Engineer: The target is an XRE family transcriptional regulator from Burkholderiales: MKSSVITSPHQLTLELEPGLAERYRSLRDCIATGVYQRGLKRVAIDLDMAPSNLSVQLSEDPSRHFSVDSLERYLEATGDMTPLEYLISRFYAPDKRDAAMQEVKRLHQQLQQAMQQAGIV

The starting design is a 94-residue minibinder: MSETARRYDEILREVARNSGGDPELIEPLRRIGLEVKEKLGAEPEIMEDVVQFAAYMVFRNMSRGEFKDPREALEFFRRFAEEQARIKMAEARR

This is the structural model for those sequences.
């Protein structure tokens, strides 16, 4: 019986973008960039909040906060996984990155097998 | 001042306030935003989002010392706004 296979080529190239922890100064900075890129007004609608409230919550003001619930809704509504990749990049030790690269190698081998089985090459 | 210019002024002031941006840049950034909108024929809502995003990026990068002088920041704003406007206009046609 053939082993399980990876069904999508992008799963084989799961790499964290280099320098995420150096590019952004905080998780909030990372989220704010994604929000402004997609449109503050549109994201505010997705999060059921006023655009001015969203802007203030994403500012550098230490007395204002962007909630974990809002982050979860943001990820679900937009599919923007950069905030999660930022956290992984910042809090994983270098040897945990080696483990992630070993997983990428394993997934790559699975994709090659699936492509051969399907005759894709 | 036109309604579009008033809108951009409001956007730029809010972003500057929240990002610690230099108020002296608001007039030149507004002028560039209007020029980009006219050049590309961007829809009002697209261009408001673009001006907002580009202003955020300018003030963030400026706070990091990434510009040698204000002229470099204005050139970045124009380039970034044109690029983002083209991307968003293309997405809207789909």
């Amino acid at each position: 019986m053939k082993s399980s296979v990876i069904t999508s080529p992008h799963q084989l190239t799961l790499e964290l973008e280099p320098g995420l922890a150096e590019r952004y100064r905080s998780l909030r900075d990372c989220i704010a960039t994604g929000v402004y890129q997609r449109g503050l007004k549109r994201v505010a609608i997705d999060l059921d909040m006023a655009p001015s409230n969203l802007s203030v919550q994403l500012s550098e003001d230490p007395s204002r906060h962007f909630s974990v619930d809002s982050l979860e809704r943001y990820l679900e509504a937009t599919g923007d996984m950069t905030p999660l990749e930022y956290l992984i990049s910042r809090f994983y030790a270098p040897d945990k990155r080696d483990a992630a690269m070993q997983e990428v190698k394993r997934l790559h081998q699975q994709l090659q097998q699936a492509m051969q089985q399907a005759g894709i090459v | 001042m036109s309604e579009t210019a008033r809108r951009y002024d409001e956007i730029l002031r809010e972003v500057a306030r929240n990002s610690g941006g230099d108020p002296e840049l608001i007039e030149p950034l507004r002028r560039i935003g209007l020029e980009v909108k006219e050049k590309l024929g961007a829809e009002p809502e697209i261009m408001e989002d673009v001006v907002q995003f580009a202003a955020y990026m300018v003030f963030r990068n400026m706070s990091r010392g990434e510009f040698k002088d204000p002229r470099e920041a204005l050139e970045f704003f124009r380039r970034f706004a044109e690029e983002q406007a083209r991307i968003k206009m293309a997405e809207a046609r789909r």

How does it sit?

Analyst: All structures and binding outcomes here are computed, not measured. The binder leans mainly on its helix 3. Gln52 rests against target Tyr36 and Leu40, and Phe53 and Tyr56 lie along the same target helix, followed by Arg60 and Arg64. From binder helix 1, Asn18 hydrogen-bonds to target Ser55, and from helix 4, Lys88 reaches the backbone of target Gln37.

Engineer: Binder Phe53 touches target Tyr36 and Gln37, while Tyr56 covers target Ala32, Thr33 and Tyr36 and hydrogen-bonds to Asp29 and Thr33. Suppose Phe53Gln and Tyr56Leu were present. Would this be a poorer binder?

Analyst: Yes, a far poorer one is predicted. The candidate cannot be placed reliably, so its contacts are unknown. Losing both rings probably removes too much packing surface.

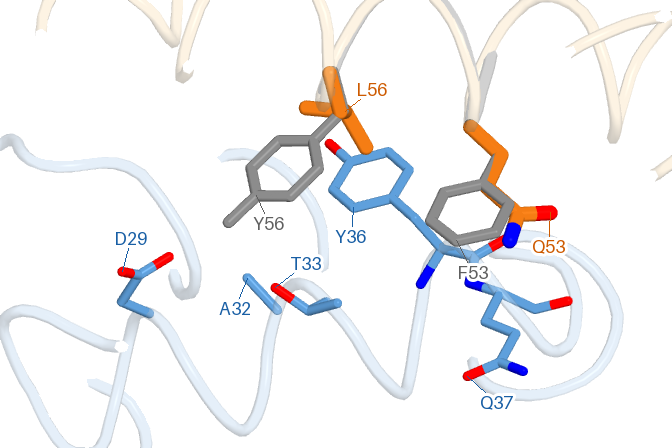
Phe53Gln and Tyr56Leu laid onto the starting pose, with old side chains gray, new ones orange, and target Asp29, Ala32, Thr33, Tyr36 and Gln37 blue. Each close-up shows one of several predicted models, with close polar atoms joined by dashes; a bond that most other predictions lack is treated as absent in the text.

Engineer: Binder Arg60 hydrogen-bonds to target Thr33. Would Arg60Pro help or hurt the interaction?

Analyst: Neither, really, in the prediction, so the start remains the current lead. Proline makes no lasting contact, the pose shifts, and binder Arg64 loses its salt bridge to target Asp29. The contacts don't explain why this is tolerated.

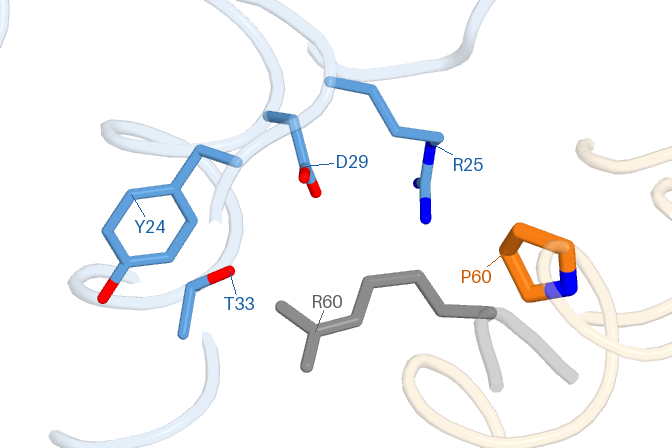
Arg60Pro near target Tyr24, Arg25, Asp29 and Thr33.

Engineer: Binder Ser19, in helix 1, has no regular partner, and Ser63, in helix 3, grazes target Arg25. What happens if we go with Ser19His and Ser63Arg?

Analyst: Predicted binding improves greatly, making this the current lead. His19 packs against and hydrogen-bonds to target Tyr36, Arg63 forms a salt bridge with target Glu60, and binder Asn18 gains a backbone hydrogen bond to that glutamate. Both larger side chains plausibly bridge gaps that serine cannot, though their shares can't be separated.

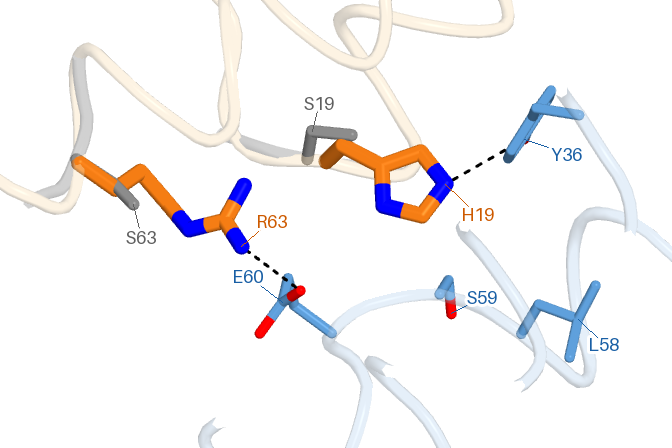
Ser19His and Ser63Arg with target Tyr36, Leu58, Ser59 and Glu60.

Engineer: Binder Arg64 pairs with target Asp29, hydrogen-bonds to the target's Arg23 backbone and lies against its Arg25. Would Arg64Met be considered affinity-maturing?

Analyst: Yes, it matures predicted affinity and joins the current lead. Methionine keeps only the packing on target Arg25, while binder Arg60 trades target Thr33 for Tyr24 and the Arg23 backbone. Relieving repulsion from Arg25 likely outweighs the lost salt bridge.

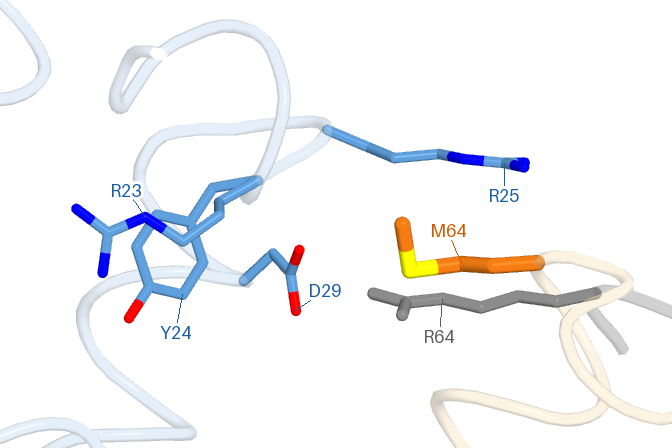
Arg64Met with target Arg23, Tyr24, Arg25 and Asp29.

Engineer: Suppose Met64Leu replaced that methionine against target Arg25. Would the binder become poorer?

Analyst: No, it is predicted to be about as good, and methionine stays. Leucine also rests on Arg25, although binder Arg60 leaves target Tyr24. Either uncharged side chain seems adequate.

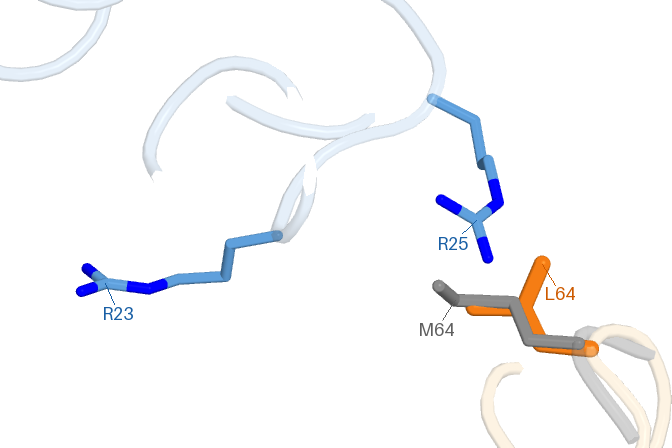
Met64Leu beside target Arg23 and Arg25.

Engineer: Binder Pro70, in helix 4, has no stable target contact. Would Pro70Ala help or hurt?

Analyst: Neither, as modelled. Alanine also stays clear of the target, which probably explains it.

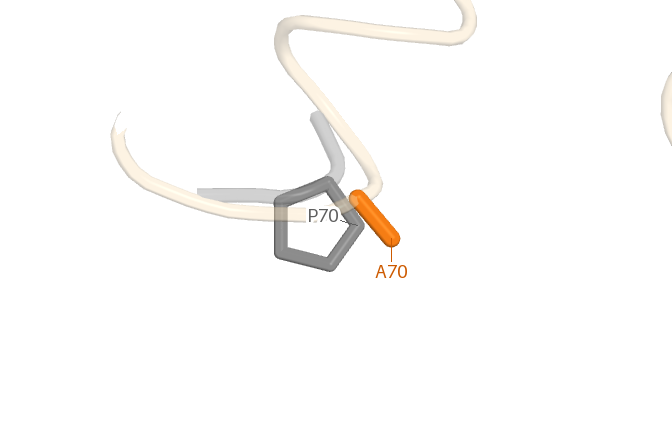
Pro70Ala, with no target residue close enough to draw.

Engineer: Binder Tyr56 still covers target Ala32, Thr33 and Tyr36, with hydrogen bonds to Asp29 and Thr33. What happens with Tyr56Leu alone?

Analyst: Predicted binding gets weaker. Leucine reaches only Tyr36, those hydrogen bonds vanish, and binder His19 stops packing against Tyr36. Leucine appears too small to span this face of the target helix.

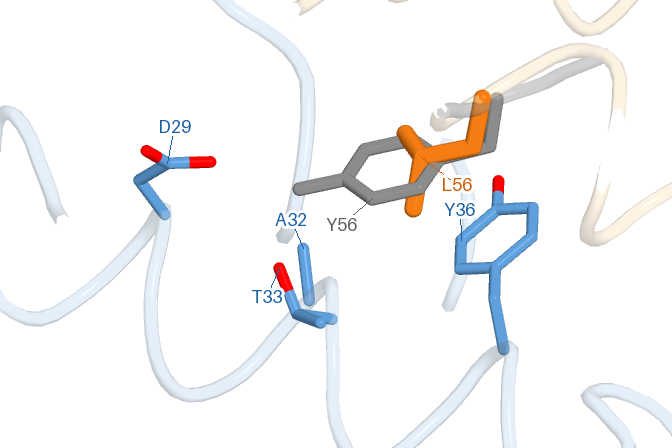
Tyr56Leu with target Asp29, Ala32, Thr33 and Tyr36.

Engineer: In binder helix 1, Glu14 hydrogen-bonds to target Ser55, and His19 to target Tyr36. Would Glu14Asp with His19Phe mature affinity?

Analyst: No, computed affinity stays flat. The shorter Asp14 only brushes Ser55. Phe19 has no hydrogen bond but nestles against target Tyr36, Leu58 and Ser59, so added packing may offset the polar losses.

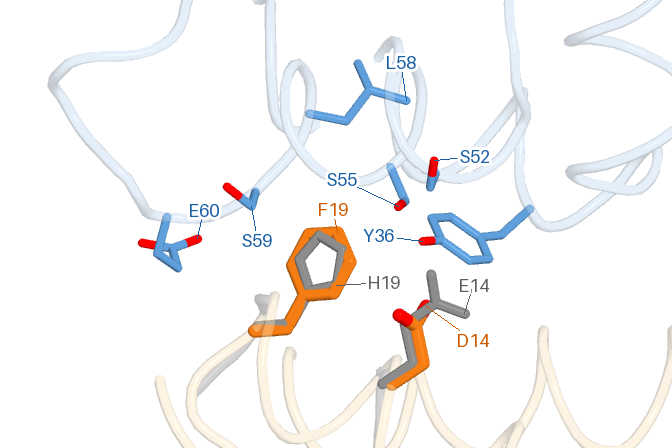
His19Phe and Glu14Asp with target Tyr36, Ser55, Leu58 and Ser59.

Engineer: Binder Phe53 lies against target Tyr36 and Gln37. Suppose Phe53Val were present. Would that make a poorer binder?

Analyst: Yes, a much poorer one, by prediction. Valine touches the same residues, but binder Tyr56 and Lys88 lose hydrogen bonds to the target backbone at Asp29 and Gln37, respectively. The ring's bulk may seat the surrounding interface, and valine also suits helices less well.

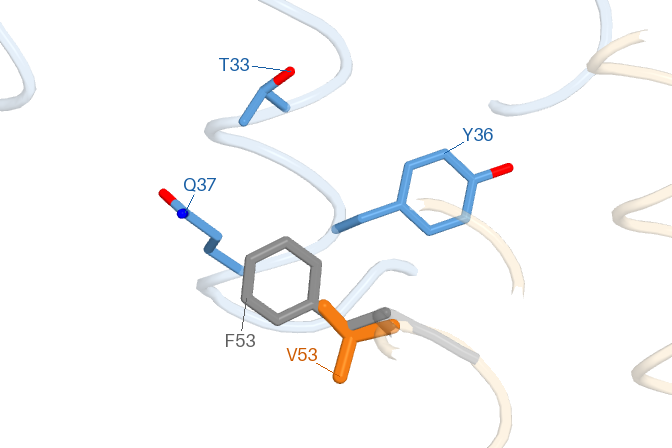
Phe53Val with target Thr33, Tyr36 and Gln37.

Engineer: Binder His19 engages target Tyr36, and Met64 meets target Arg25. Would His19Phe with Met64Leu help or hurt?

Analyst: Neither, the prediction says. Phe19 contacts target Tyr36, Leu58 and Ser59, and Leu64 keeps Arg25, while binder Glu14 and Arg60 let go of target Ser55 and Tyr24. Gains and losses may cancel.

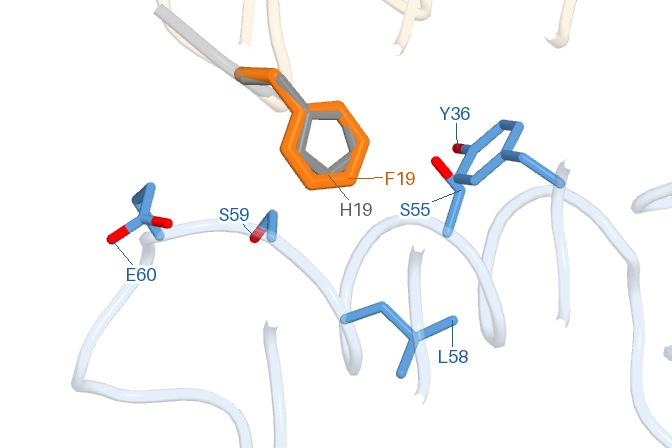
His19Phe with target Tyr36, Ser55, Leu58, Ser59 and Glu60.

Engineer: Binder Gly20, in a loop, has no consistent partner, while Tyr56 has its packing and its hydrogen bonds to target Asp29 and Thr33. What happens with Gly20Ile and Tyr56Phe?

Analyst: Modelled binding improves, and this candidate becomes the current lead. Phe56 gives up the hydrogen bonds but still covers target Ala32, Thr33 and Tyr36. Ile20 leans on target Glu60, and binder His19 gains contacts with target Ser59 and Glu60. The ring at 56 seems to matter more than its hydroxyl, but neither mutation can be credited alone.

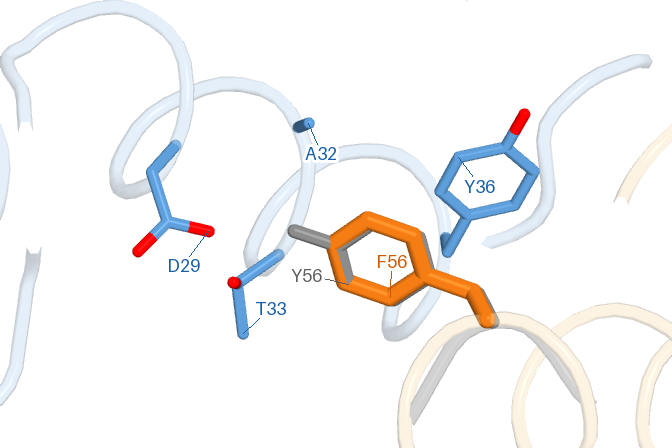
Tyr56Phe with target Asp29, Ala32, Thr33 and Tyr36.

Engineer: Binder His19 now hydrogen-bonds to target Tyr36 and Glu60 and touches Ser59. Would His19Phe count as affinity-maturing here?

Analyst: No, expected affinity is level, so histidine stays. Phenylalanine contacts target Tyr36, Leu58 and Ser59, apparently exchanging hydrogen bonds for packing of similar value.

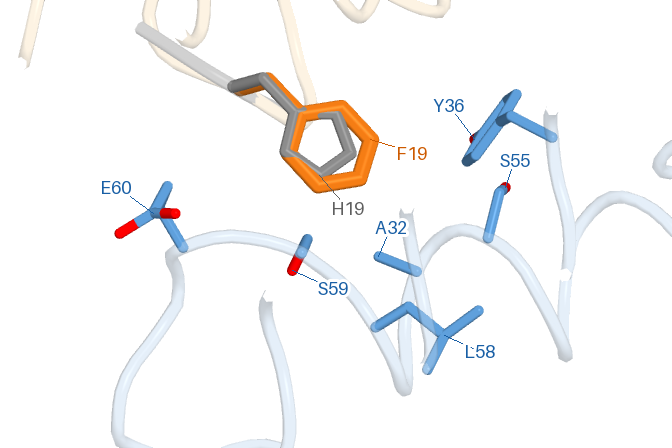
His19Phe with target Ala32, Tyr36, Leu58, Ser59 and Glu60.

Engineer: Binder Arg60 and Arg63 form salt bridges with target Asp29 and Glu60, respectively. Suppose Arg60Glu and Arg63Asn were present. Would binding be poorer?

Analyst: Yes, poorer as predicted. The new glutamate pairs with target Arg25 but sits near the target's Asp29 and Glu60, and Asn63 scarcely reaches Arg25. Charge repulsion and the loss of both original bridges are the likely costs.

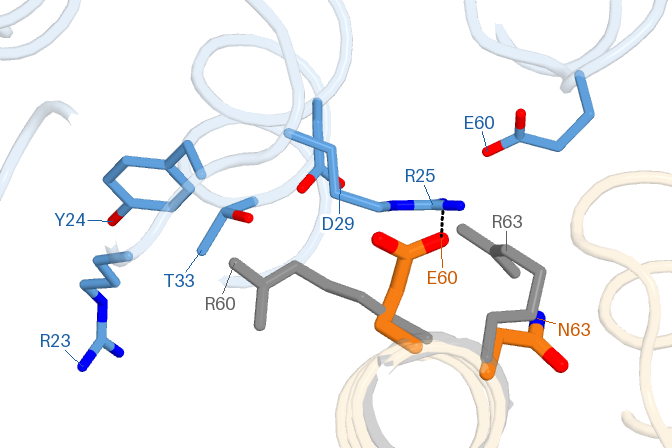
Arg60Glu and Arg63Asn with target Arg23, Arg25, Asp29 and Glu60.

Engineer: Binder His19 contacts target Tyr36, Ser59 and Glu60, and Arg63 pairs with that glutamate. Would His19Tyr with Arg63Ser help or hurt?

Analyst: They are predicted to hurt. Tyr19 packs against those same residues and hydrogen-bonds to the target's Leu58 backbone, while Ser63 bonds to target Arg25. The pose shifts, and binder Ile20 leaves Glu60. The missing salt bridge may matter, though neither mutation is isolated.

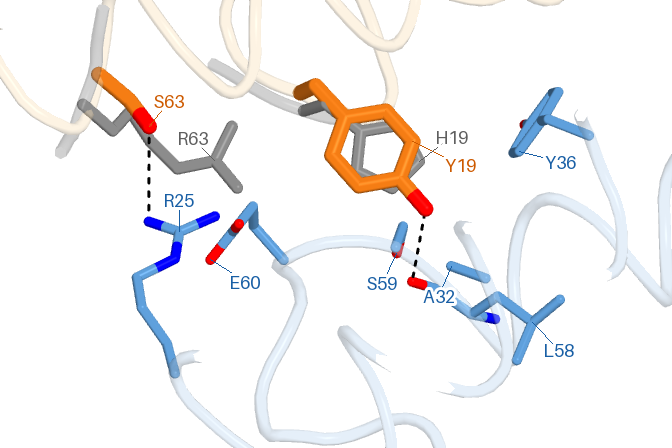
His19Tyr and Arg63Ser with target Arg25, Tyr36, Leu58, Ser59 and Glu60.

Engineer: Binder Ile20 touches target Glu60, and Phe56 spans target Ala32, Thr33 and Tyr36. What happens if we choose Ile20Val and Phe56Leu?

Analyst: Computed binding weakens. Val20 keeps its contact, but Leu56 reaches only Tyr36, and binder His19 loses its Tyr36 packing and Glu60 hydrogen bond. The resemblance to Tyr56Leu points toward the missing ring.

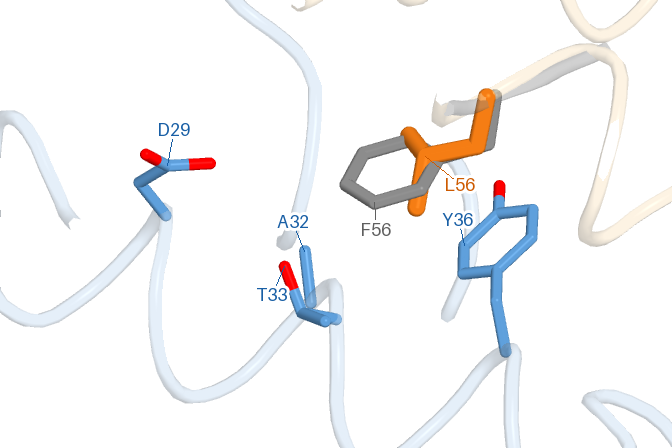
Phe56Leu with target Asp29, Ala32, Thr33 and Tyr36.

Engineer: Binder Gln52 rests on target Tyr36 and Leu40, a turn from Phe56 and its patch. Would Gln52Met with Phe56Ile mature affinity?

Analyst: No, predicted affinity erodes sharply. Met52 keeps the same partners, but Ile56 holds only Tyr36, the pose moves, and binder His19 loses target Tyr36 and Ser59. A branched side chain probably cannot replace the flat ring, although methionine may contribute too.

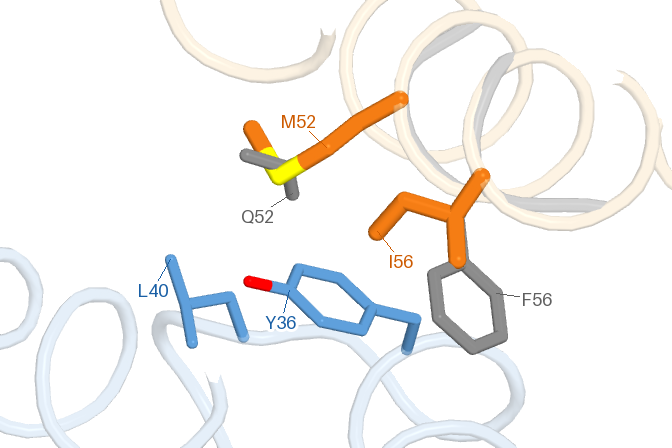
Phe56Ile and Gln52Met with target Tyr36 and Leu40, the old binder laid onto the new pose.

Engineer: Binder Arg63 pairs with target Glu60, and Lys88 hydrogen-bonds to the target's Gln37 backbone. Suppose Arg63Tyr and Lys88Asn were present. Would this candidate be poorer?

Analyst: Yes, it is expected to be. Tyr63 lies against target Arg25 instead, Asn88 finds no lasting partner, and binder His19 and Arg60 lose contacts too. Giving up both long-reaching polar links probably loosens the interface.

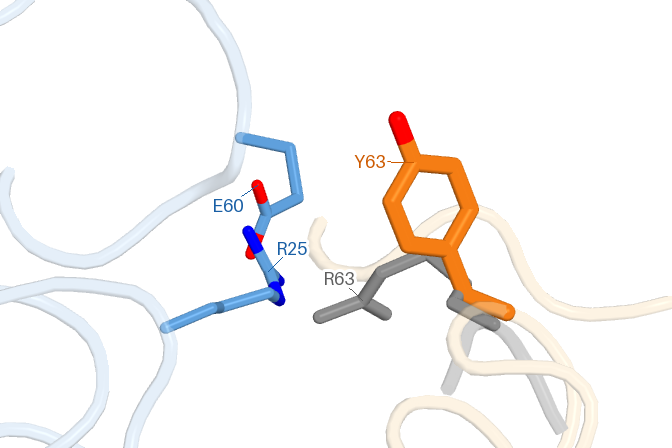
Arg63Tyr with target Arg25 and Glu60.

Engineer: Binder Ala5, in helix 1, makes no persistent target contact. Would Ala5Glu help or hurt?

Analyst: Neither, by prediction. Glutamate makes none either, presumably lying too far away to matter.

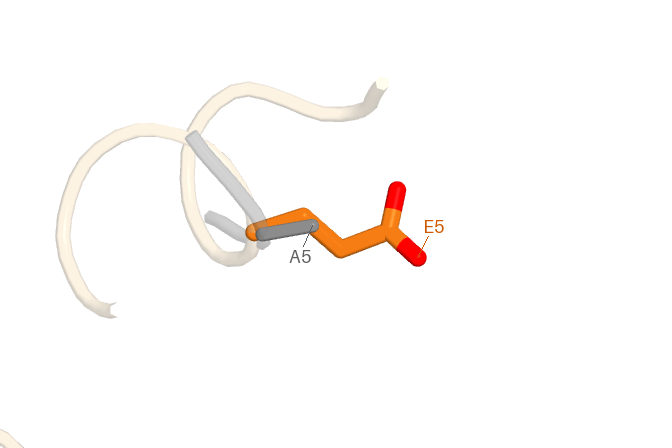
Ala5Glu, with no target residue near enough to show.

Engineer: Which design comes out best overall?

Analyst: The current lead, carrying Ser19His, Gly20Ile, Tyr56Phe, Ser63Arg and Arg64Met. Its interface is confidently modelled, and it is predicted to bind far better than the start: MSETARRYDEILREVARNHIGDPELIEPLRRIGLEVKEKLGAEPEIMEDVVQFAAFMVFRNMRMGEFKDPREALEFFRRFAEEQARIKMAEARR

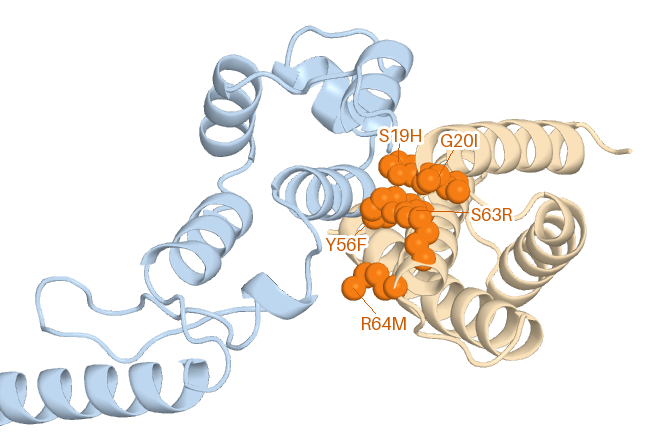
The final complex, target pale blue and binder pale orange, with side chains that differ from the start as orange spheres.

Engineer: What does this target want from a binder?

Analyst: The predictions favor aromatic rings around target Tyr36: phenylalanine at binder position 53, phenylalanine or tyrosine at 56 to reach target Ala32 and Thr33, and histidine or phenylalanine at 19. Near target Glu60 they favor arginine at 63 and isoleucine at 20, although both are seen only alongside other mutations. Beside target Arg25, they prefer methionine or leucine at 64 to a positive charge. They disfavor smaller, nonaromatic side chains at 53 and 56, and every combination that removes Arg63, including one that puts an acid at binder position 60 near target Asp29.